The target was a DUF3263 domain-containing protein from Nocardiaceae.

Target sequence: MRRTTTHSVDHEILTFGRTWHGYGGGSAEDIYVAFGVDASTYFRRLERILDSPVADDLTVSERAAMLDICRHRTDGQG

Starting antibody Fv, numbered sequentially along each chain: VH: EVQLVQSGAEVKKPGESLKISCKGSGYIFTDNIIGWVRQMPGKGLEWMGLIMISSSYAEYSPSFQGQVTISADKSITTAYLQWSSLKASDTAMYYCARLGNDPHDDKLSWGQGTLVTVSS VL: DIVMTQTPLSSPVTLGQPASISCRSSQSLVDYYGNNQLSWLQQRPGQPPRLLIYEASKRASGVPDRFSGSGAGTDFTLKISRVEAEDVGVYYCMQDKKAPVTFGGGTKVEIK

All structures and binding effects described here were computed rather than measured.

When heavy-chain Ser55Asp/Tyr57Lys was introduced, the predicted verdict for binding was impairment. In the starting CDR-H2, Ser55 hydrogen-bonded to target Asp68, and Tyr57 lay against target Ala64, Leu67 and Arg71. The candidate could not be placed reliably, so its contacts were unknown. Charge repulsion was a plausible cause, since the original pose would put an aspartate beside Asp68 and a lysine beside Arg71. The starting sequence remained the working design.

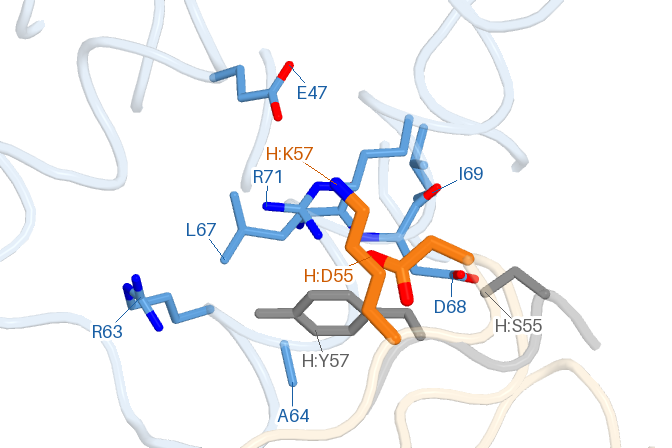
Heavy-chain Ser55Asp/Tyr57Lys is overlaid on the earlier pose near target Ala64, Leu67, Asp68 and Arg71, with old side chains gray, new ones orange and target residues blue. Each close-up shows one of several predicted models, with close polar atoms joined by dashes; the text counts only contacts that most of the models share.

With heavy-chain Ser54Arg, the binder was expected to bind more tightly. Serine had hydrogen-bonded to target Asp68. Arginine bonded to that residue through its backbone and also reached target Ile69 and His72. Heavy-chain Ser55 gained contact with target Arg71, while heavy-chain Ile33 left target Ser61. The benefit may have come from CDR-H2 covering more of this helix, and the mutation was kept.

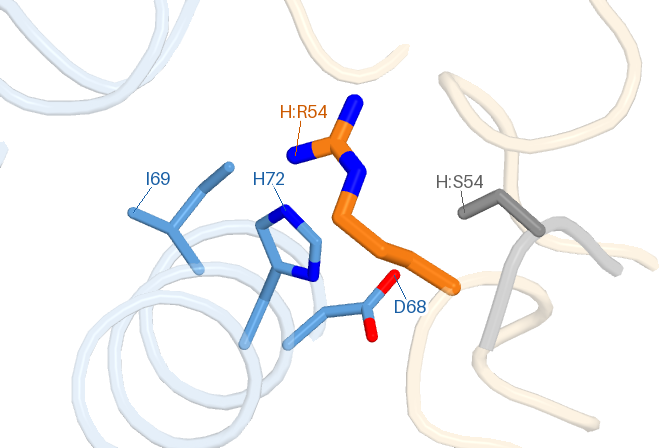
Heavy-chain Ser54Arg is shown with target Asp68, Ile69 and His72.

When heavy-chain Ile33Phe/Arg54Asn was put into the binder, predicted affinity held. In CDR-H1, phenylalanine added target Ser61 to the isoleucine's contacts with Ala64 and Ala65. Asparagine preserved the backbone bond to target Asp68 but gave up Ile69 and His72. Elsewhere, heavy-chain Gly100 gained a backbone bond to Ser61, and light-chain Lys97 lost its salt bridge with target Asp57. Gains and losses may have cancelled, and neither mutation was retained.

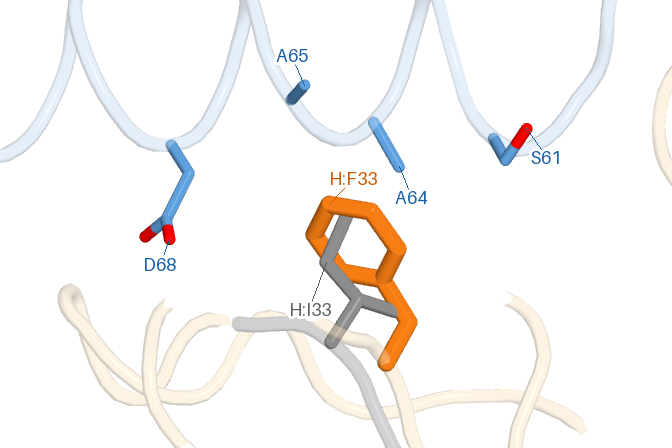
Heavy-chain Ile33Phe is shown with target Ser61, Ala64, Ala65 and Asp68.

The candidate combining heavy-chain Pro103Tyr with light-chain Tyr33Gln was predicted to bind about as well as the working design. Neither residue at position 103, in CDR-H3, engaged the target consistently. In CDR-L1, glutamine lost the tyrosine's contact with target Arg18, which suggested that this contact was dispensable. Heavy-chain Glu59 also came near the like-charged target Asp51. The working design was unchanged.

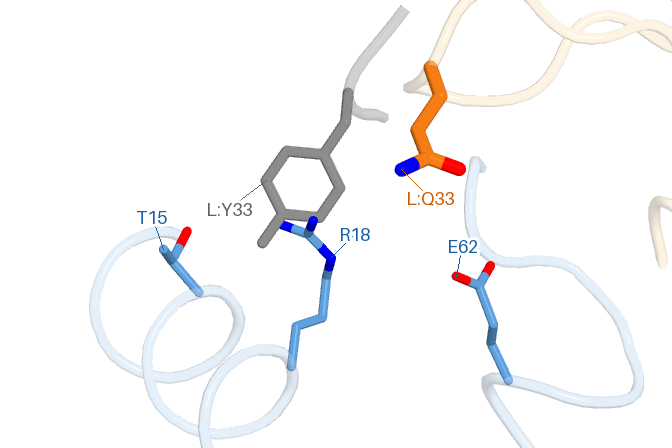
Light-chain Tyr33Gln is shown with target Thr15, Arg18 and Glu62.

For light-chain Tyr32Asp/Tyr33Pro, the computed verdict was essentially no change. Tyr32 had contacted target His11 and shared a backbone hydrogen bond with target Asp57. Aspartate instead formed a salt bridge with target Arg18 but sat against the negatively charged Asp57, while proline only grazed Arg18. Heavy-chain Arg54 also lost its backbone bond to target Asp68. These costs may have offset the new salt bridge, and the pair was set aside.

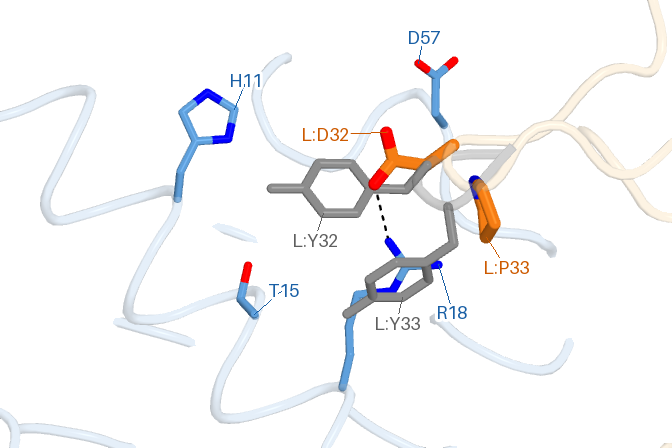
Light-chain Tyr32Asp/Tyr33Pro is shown with target His11, Thr15, Arg18 and Asp57.

With heavy-chain Ile33Leu/Asp102Val, tighter binding was expected. Leucine rested on target Ser61 and Ala64, where isoleucine had met Ala64 and Ala65. In CDR-H3, Asp102 had lacked a stable partner, whereas valine lay against target His21 and Glu62. A neutral side chain was plausibly easier to accommodate beside Glu62 than another carboxylate, although the two mutations were not tested separately. Both were carried forward.

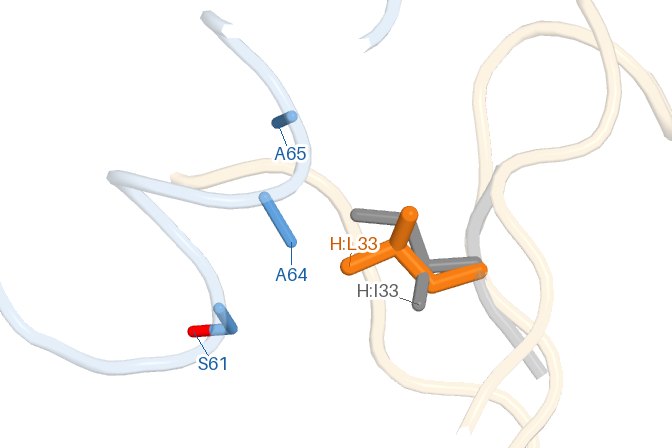
Heavy-chain Ile33Leu is shown with target Ser61, Ala64 and Ala65.

When light-chain Asp31Asn/Val101Phe was put into the binder, modelled affinity fell. Position 31 in CDR-L1 stayed at the fringe of target Asp57 and Thr59. In CDR-L3, phenylalanine met target Val60 as valine had, and light-chain Ala99 gained contact there too. The contacts did not explain the decline, though an aromatic ring may have been too bulky beside Val60. The candidate was dropped.

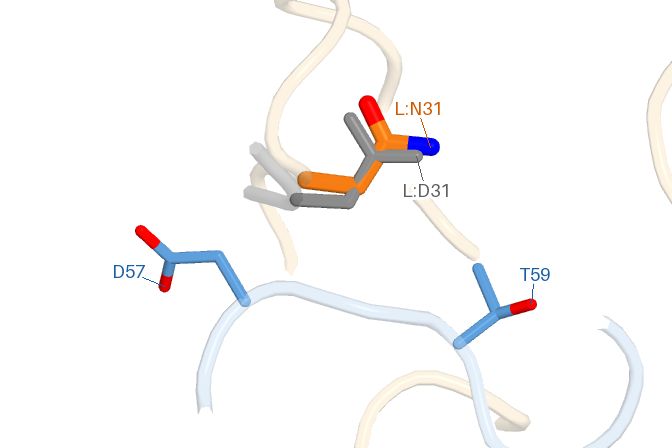
Light-chain Asp31Asn is shown with target Asp57 and Thr59.

The candidate carrying heavy-chain Met52Leu/Ile53Arg and light-chain Val101Lys was predicted to bind far less avidly than the working design. Leucine preserved the methionine's contacts with target Ala64, Leu67 and Asp68. Arginine, however, lost the backbone bond from position 53 to Asp68, and neighbouring Arg54 lost target Ile69. Lysine brought a charge near the nonpolar target Val60. Either disturbance could have outweighed a new backbone bond from heavy-chain Asn101 to target His21. None of the mutations was kept.

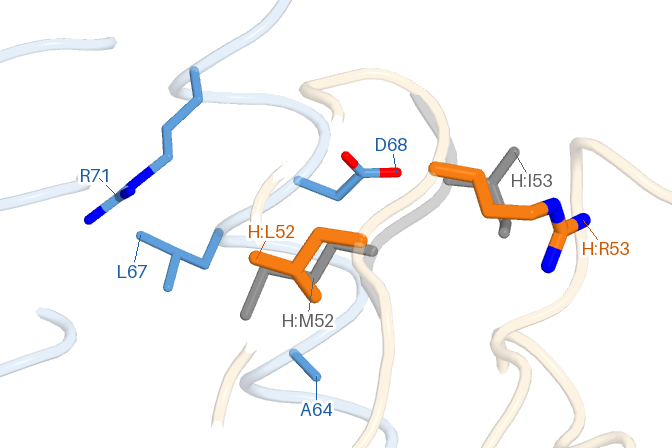
Heavy-chain Met52Leu/Ile53Arg is shown with target Ala64, Leu67, Asp68 and Arg71.

On introduction of heavy-chain Arg54Gly, the predicted verdict was impairment. Arginine had touched target Asp68, Ile69 and His72, whereas glycine made no lasting contact, and the backbone bonds from heavy-chain positions 53 and 54 to Asp68 both disappeared. Removing the side chain probably cost packing and may also have loosened the loop. Arginine stayed in the working design.

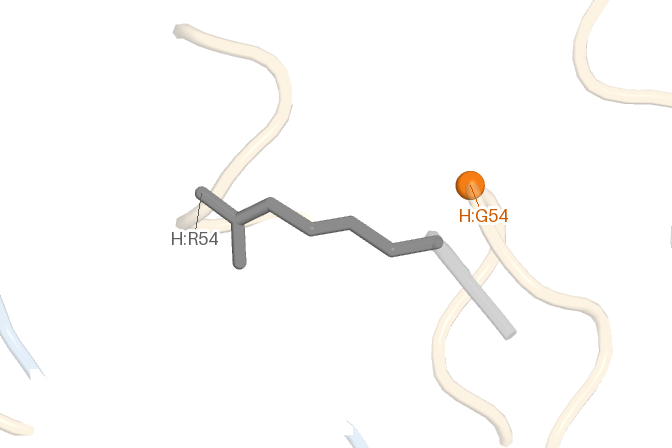
Heavy-chain Arg54Gly is shown with the old binder overlaid on the new pose and no target residue near enough to draw.

With heavy-chain Met52Ala and light-chain Lys97Arg/Ala99Ser, the binder was expected to bind about as tightly as before. Alanine retained only target Asp68, while heavy-chain Tyr57 took over target Ala64 and Leu67. Arginine kept the salt bridge with target Asp57 and added bonds to the backbone of Asp57 and Leu58, while position 99 remained marginal to target Val60. Against these gains, heavy-chain Ile53 and light-chain Tyr32 lost their backbone bonds to the target. The candidate was not adopted.

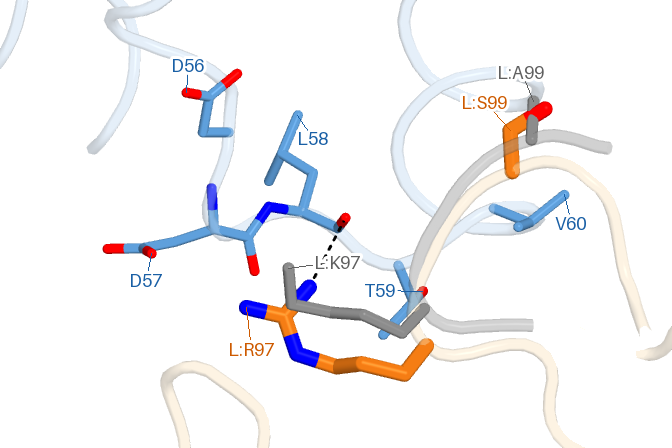
Light-chain Lys97Arg/Ala99Ser is shown with the target segment from Asp56 to Val60.

When heavy-chain Met52Ala/Asn101Tyr and light-chain Gln37Arg were put into the binder, predicted affinity rose. Asn101 in CDR-H3 had had no steady partner, but tyrosine lay across target Ala65, Asp68 and Ile69 and hydrogen-bonded to Asp68 and the Ala65 backbone. Ala52 again ceded target Ala64 and Leu67 to heavy-chain Tyr57, and light-chain position 37 stayed on target Thr59. The new tyrosine's ring and hydroxyl seemed suited to this partly polar helix face, although its contribution was not isolated. All three mutations entered the working design.

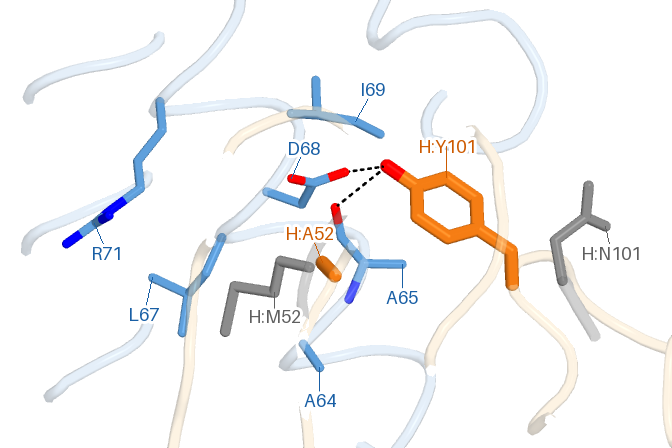
Heavy-chain Met52Ala/Asn101Tyr is shown with target Ala64, Ala65, Leu67, Asp68 and Ile69.

The candidate with heavy-chain Tyr57Phe and the light-chain reversion Arg37Gln was predicted to bind less avidly than the working design. Phenylalanine kept target Leu67 and Arg71 but lost Ala64 and Asp68, while glutamine still met target Thr59. Heavy-chain Tyr101 lost target Ile69, although heavy-chain Arg54 gained a salt bridge with Asp68. Either the missing hydroxyl or the missing light-chain charge could have mattered, and both mutations were discarded.

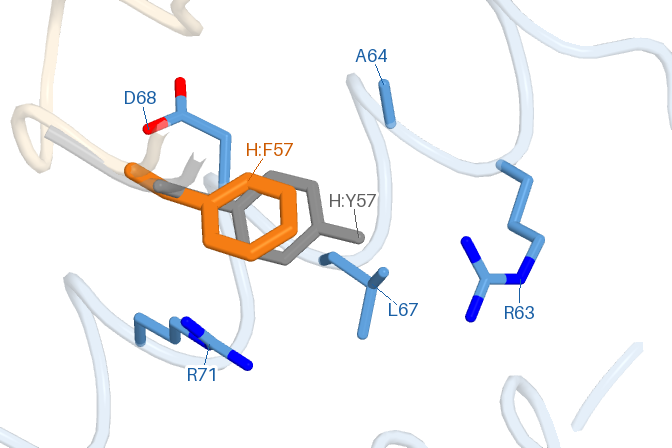
Heavy-chain Tyr57Phe is shown with target Ala64, Leu67, Asp68 and Arg71.

For heavy-chain Tyr101Ile together with light-chain Lys97Ser/Val101Trp, the computed verdict was severe impairment. Beforehand, Tyr101 had bonded to target Ala65 and Asp68, Lys97 had skirted the target segment from Asp56 to Val60, and Val101 had rested on Val60. No dependable pose emerged for the candidate, so lost tyrosine bonds and crowding by tryptophan remained conjectures. The working design stood.

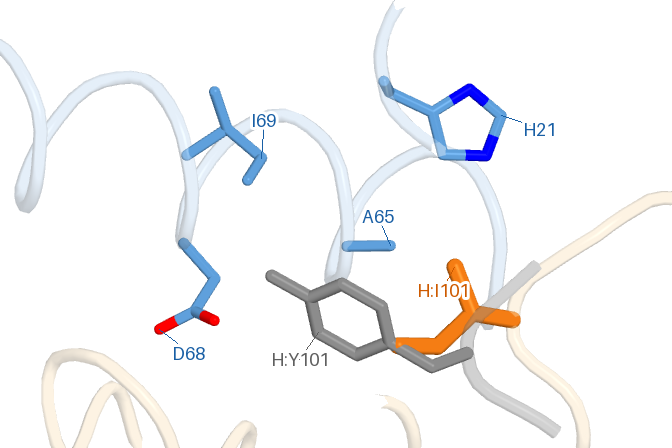
Heavy-chain Tyr101Ile is shown with target His21, Ala65, Asp68 and Ile69.

With light-chain Arg37His/Val101Met, the binder was expected to bind less tightly. The two positions still met target Thr59 and Val60, respectively, and the differences lay elsewhere. Light-chain Asp31 lost Thr59, light-chain Tyr32 lost target Arg18, and heavy-chain Tyr101 exchanged target Ile69 for His21. The new side chains may have altered how the light chain was seated, and they were not retained.

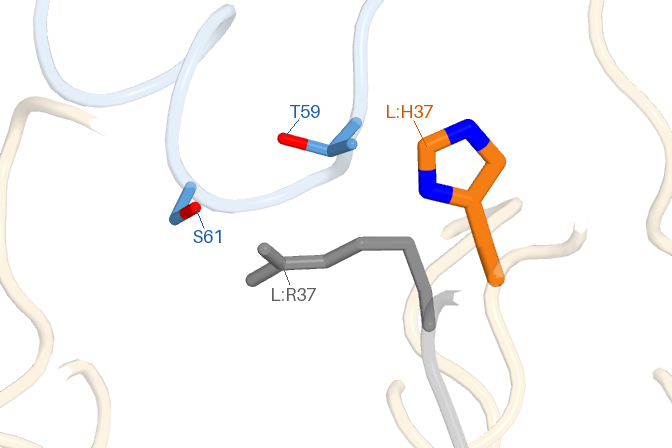
Light-chain Arg37His is shown with target Thr59 and Ser61.

When heavy-chain Ser56Ala/Tyr101Ile and light-chain Asp96Ser were put into the binder, computed affinity fell. Position 56 hardly engaged target Asp68 in either form. Isoleucine kept contact with target Ala65 and made a backbone bond to target His21, but lacked the tyrosine's hydrogen bonds and its reach to Asp68 and Ile69. In CDR-L3, serine preserved the backbone bond with target Val60 but lost the packing against it. Either loss could have contributed, and the candidate was dropped.

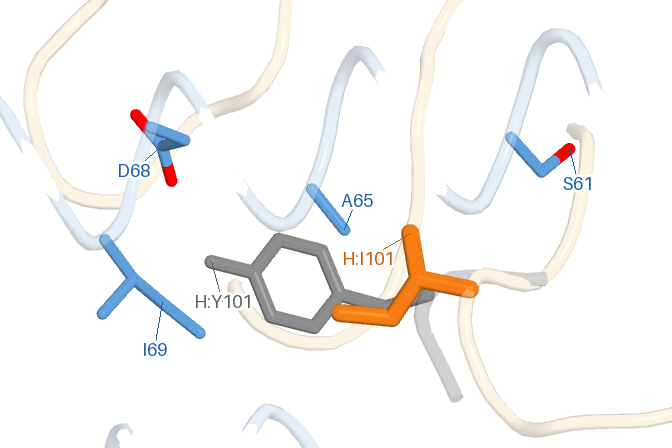
Heavy-chain Tyr101Ile is shown with target Ser61, Ala65, Asp68 and Ile69.

The heavy-chain Ala52Tyr/Gly100His/Pro103Thr candidate was predicted to bind far less avidly than the working design. Ala52 had sat against target Asp68, Gly100 had brushed target Ser61, and Pro103 had made no sustained contact. The new complex was too uncertain to interpret. Rings in place of two small residues might have crowded the helix, or losing glycine and proline might have reshaped CDR-H3. The mutations were discarded.

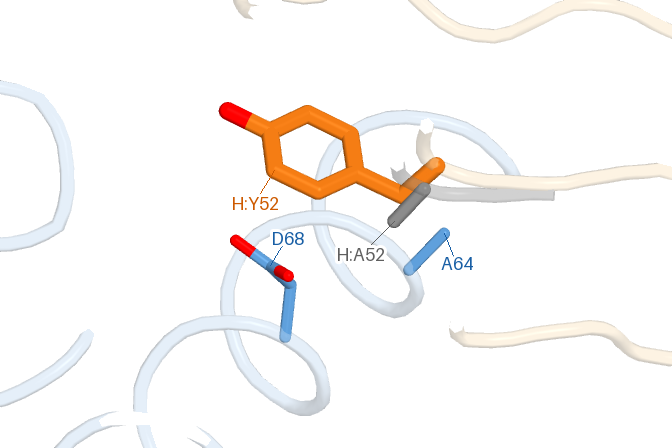
Heavy-chain Ala52Tyr is shown with target Ala64 and Asp68.

When heavy-chain Arg54Ile/Ser55Thr was introduced, the predicted verdict was improvement. Arg54 had by then been resting only on target His72. Isoleucine kept that contact and added packing and a backbone bond to target Asp68. Threonine preserved the serine's bonds to Asp68, added backbone and side-chain bonds to target Arg71, and reached His72. Heavy-chain Ile53 also regained its backbone bond to Asp68. Together, the two β-branched residues may have steadied CDR-H2 against the helix, and both were kept.

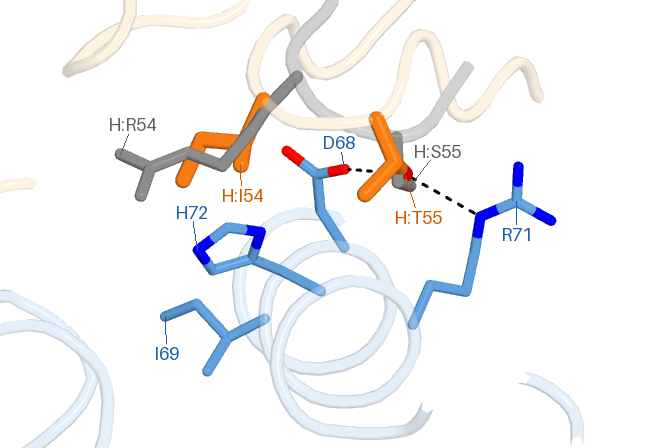
Heavy-chain Arg54Ile/Ser55Thr is shown with target Asp68, Ile69, Arg71 and His72.

This candidate was the best overall and was predicted to bind far better than the starting antibody, with moderate confidence in its modelled interface. It differed from the start by heavy-chain Ile33Leu/Met52Ala/Ser54Ile/Ser55Thr/Asn101Tyr/Asp102Val and light-chain Gln37Arg.

Final sequence: VH: EVQLVQSGAEVKKPGESLKISCKGSGYIFTDNLIGWVRQMPGKGLEWMGLIAIITSYAEYSPSFQGQVTISADKSITTAYLQWSSLKASDTAMYYCARLGYVPHDDKLSWGQGTLVTVSS VL: DIVMTQTPLSSPVTLGQPASISCRSSQSLVDYYGNNRLSWLQQRPGQPPRLLIYEASKRASGVPDRFSGSGAGTDFTLKISRVEAEDVGVYYCMQDKKAPVTFGGGTKVEIK

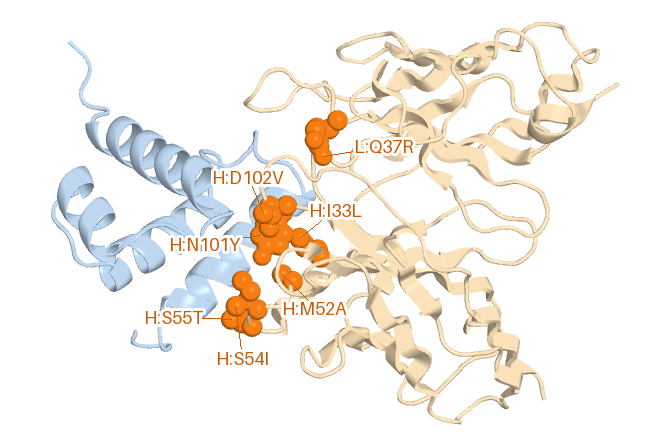
The final complex is shown with the target pale blue, the binder pale orange and side chains that differ from the start as orange spheres.

The predictions favored a binder that fitted CDR-H2 closely to the target helix from Ala64 to His72. Target Asp68 was central, accepting backbone hydrogen bonds from heavy-chain positions 53 to 55. The preferred loop paired isoleucine at 54 with threonine at 55, so a positive charge at 54 was unnecessary, and it combined a small residue at 52 with tyrosine at 57. Elsewhere in the heavy chain, the favored combinations placed leucine at 33 against target Ser61 and Ala64, tyrosine at 101 against target His21 and Ala65, and valine rather than aspartate at 102, although the valine's contacts did not persist in the final model.

In the light chain, the predictions favored Arg37 against target Thr59, and Asp96 and a compact, nonpolar Val101 against target Val60. Light-chain Tyr32, Tyr33 and Lys97 covered target Arg18, Asp56 and Asp57 but appeared more tolerant of replacement.

The clearest single change to avoid was glycine at heavy-chain position 54. Every candidate with a larger or charged residue at light-chain position 101 also fared worse, as did those with heavy-chain Ile101, Arg53 or Phe57, the charged pair Asp55 and Lys57, or rings at 52 and 100. Because these were tested only alongside other mutations, they were warnings about combinations and did not establish the predicted cost of any one residue.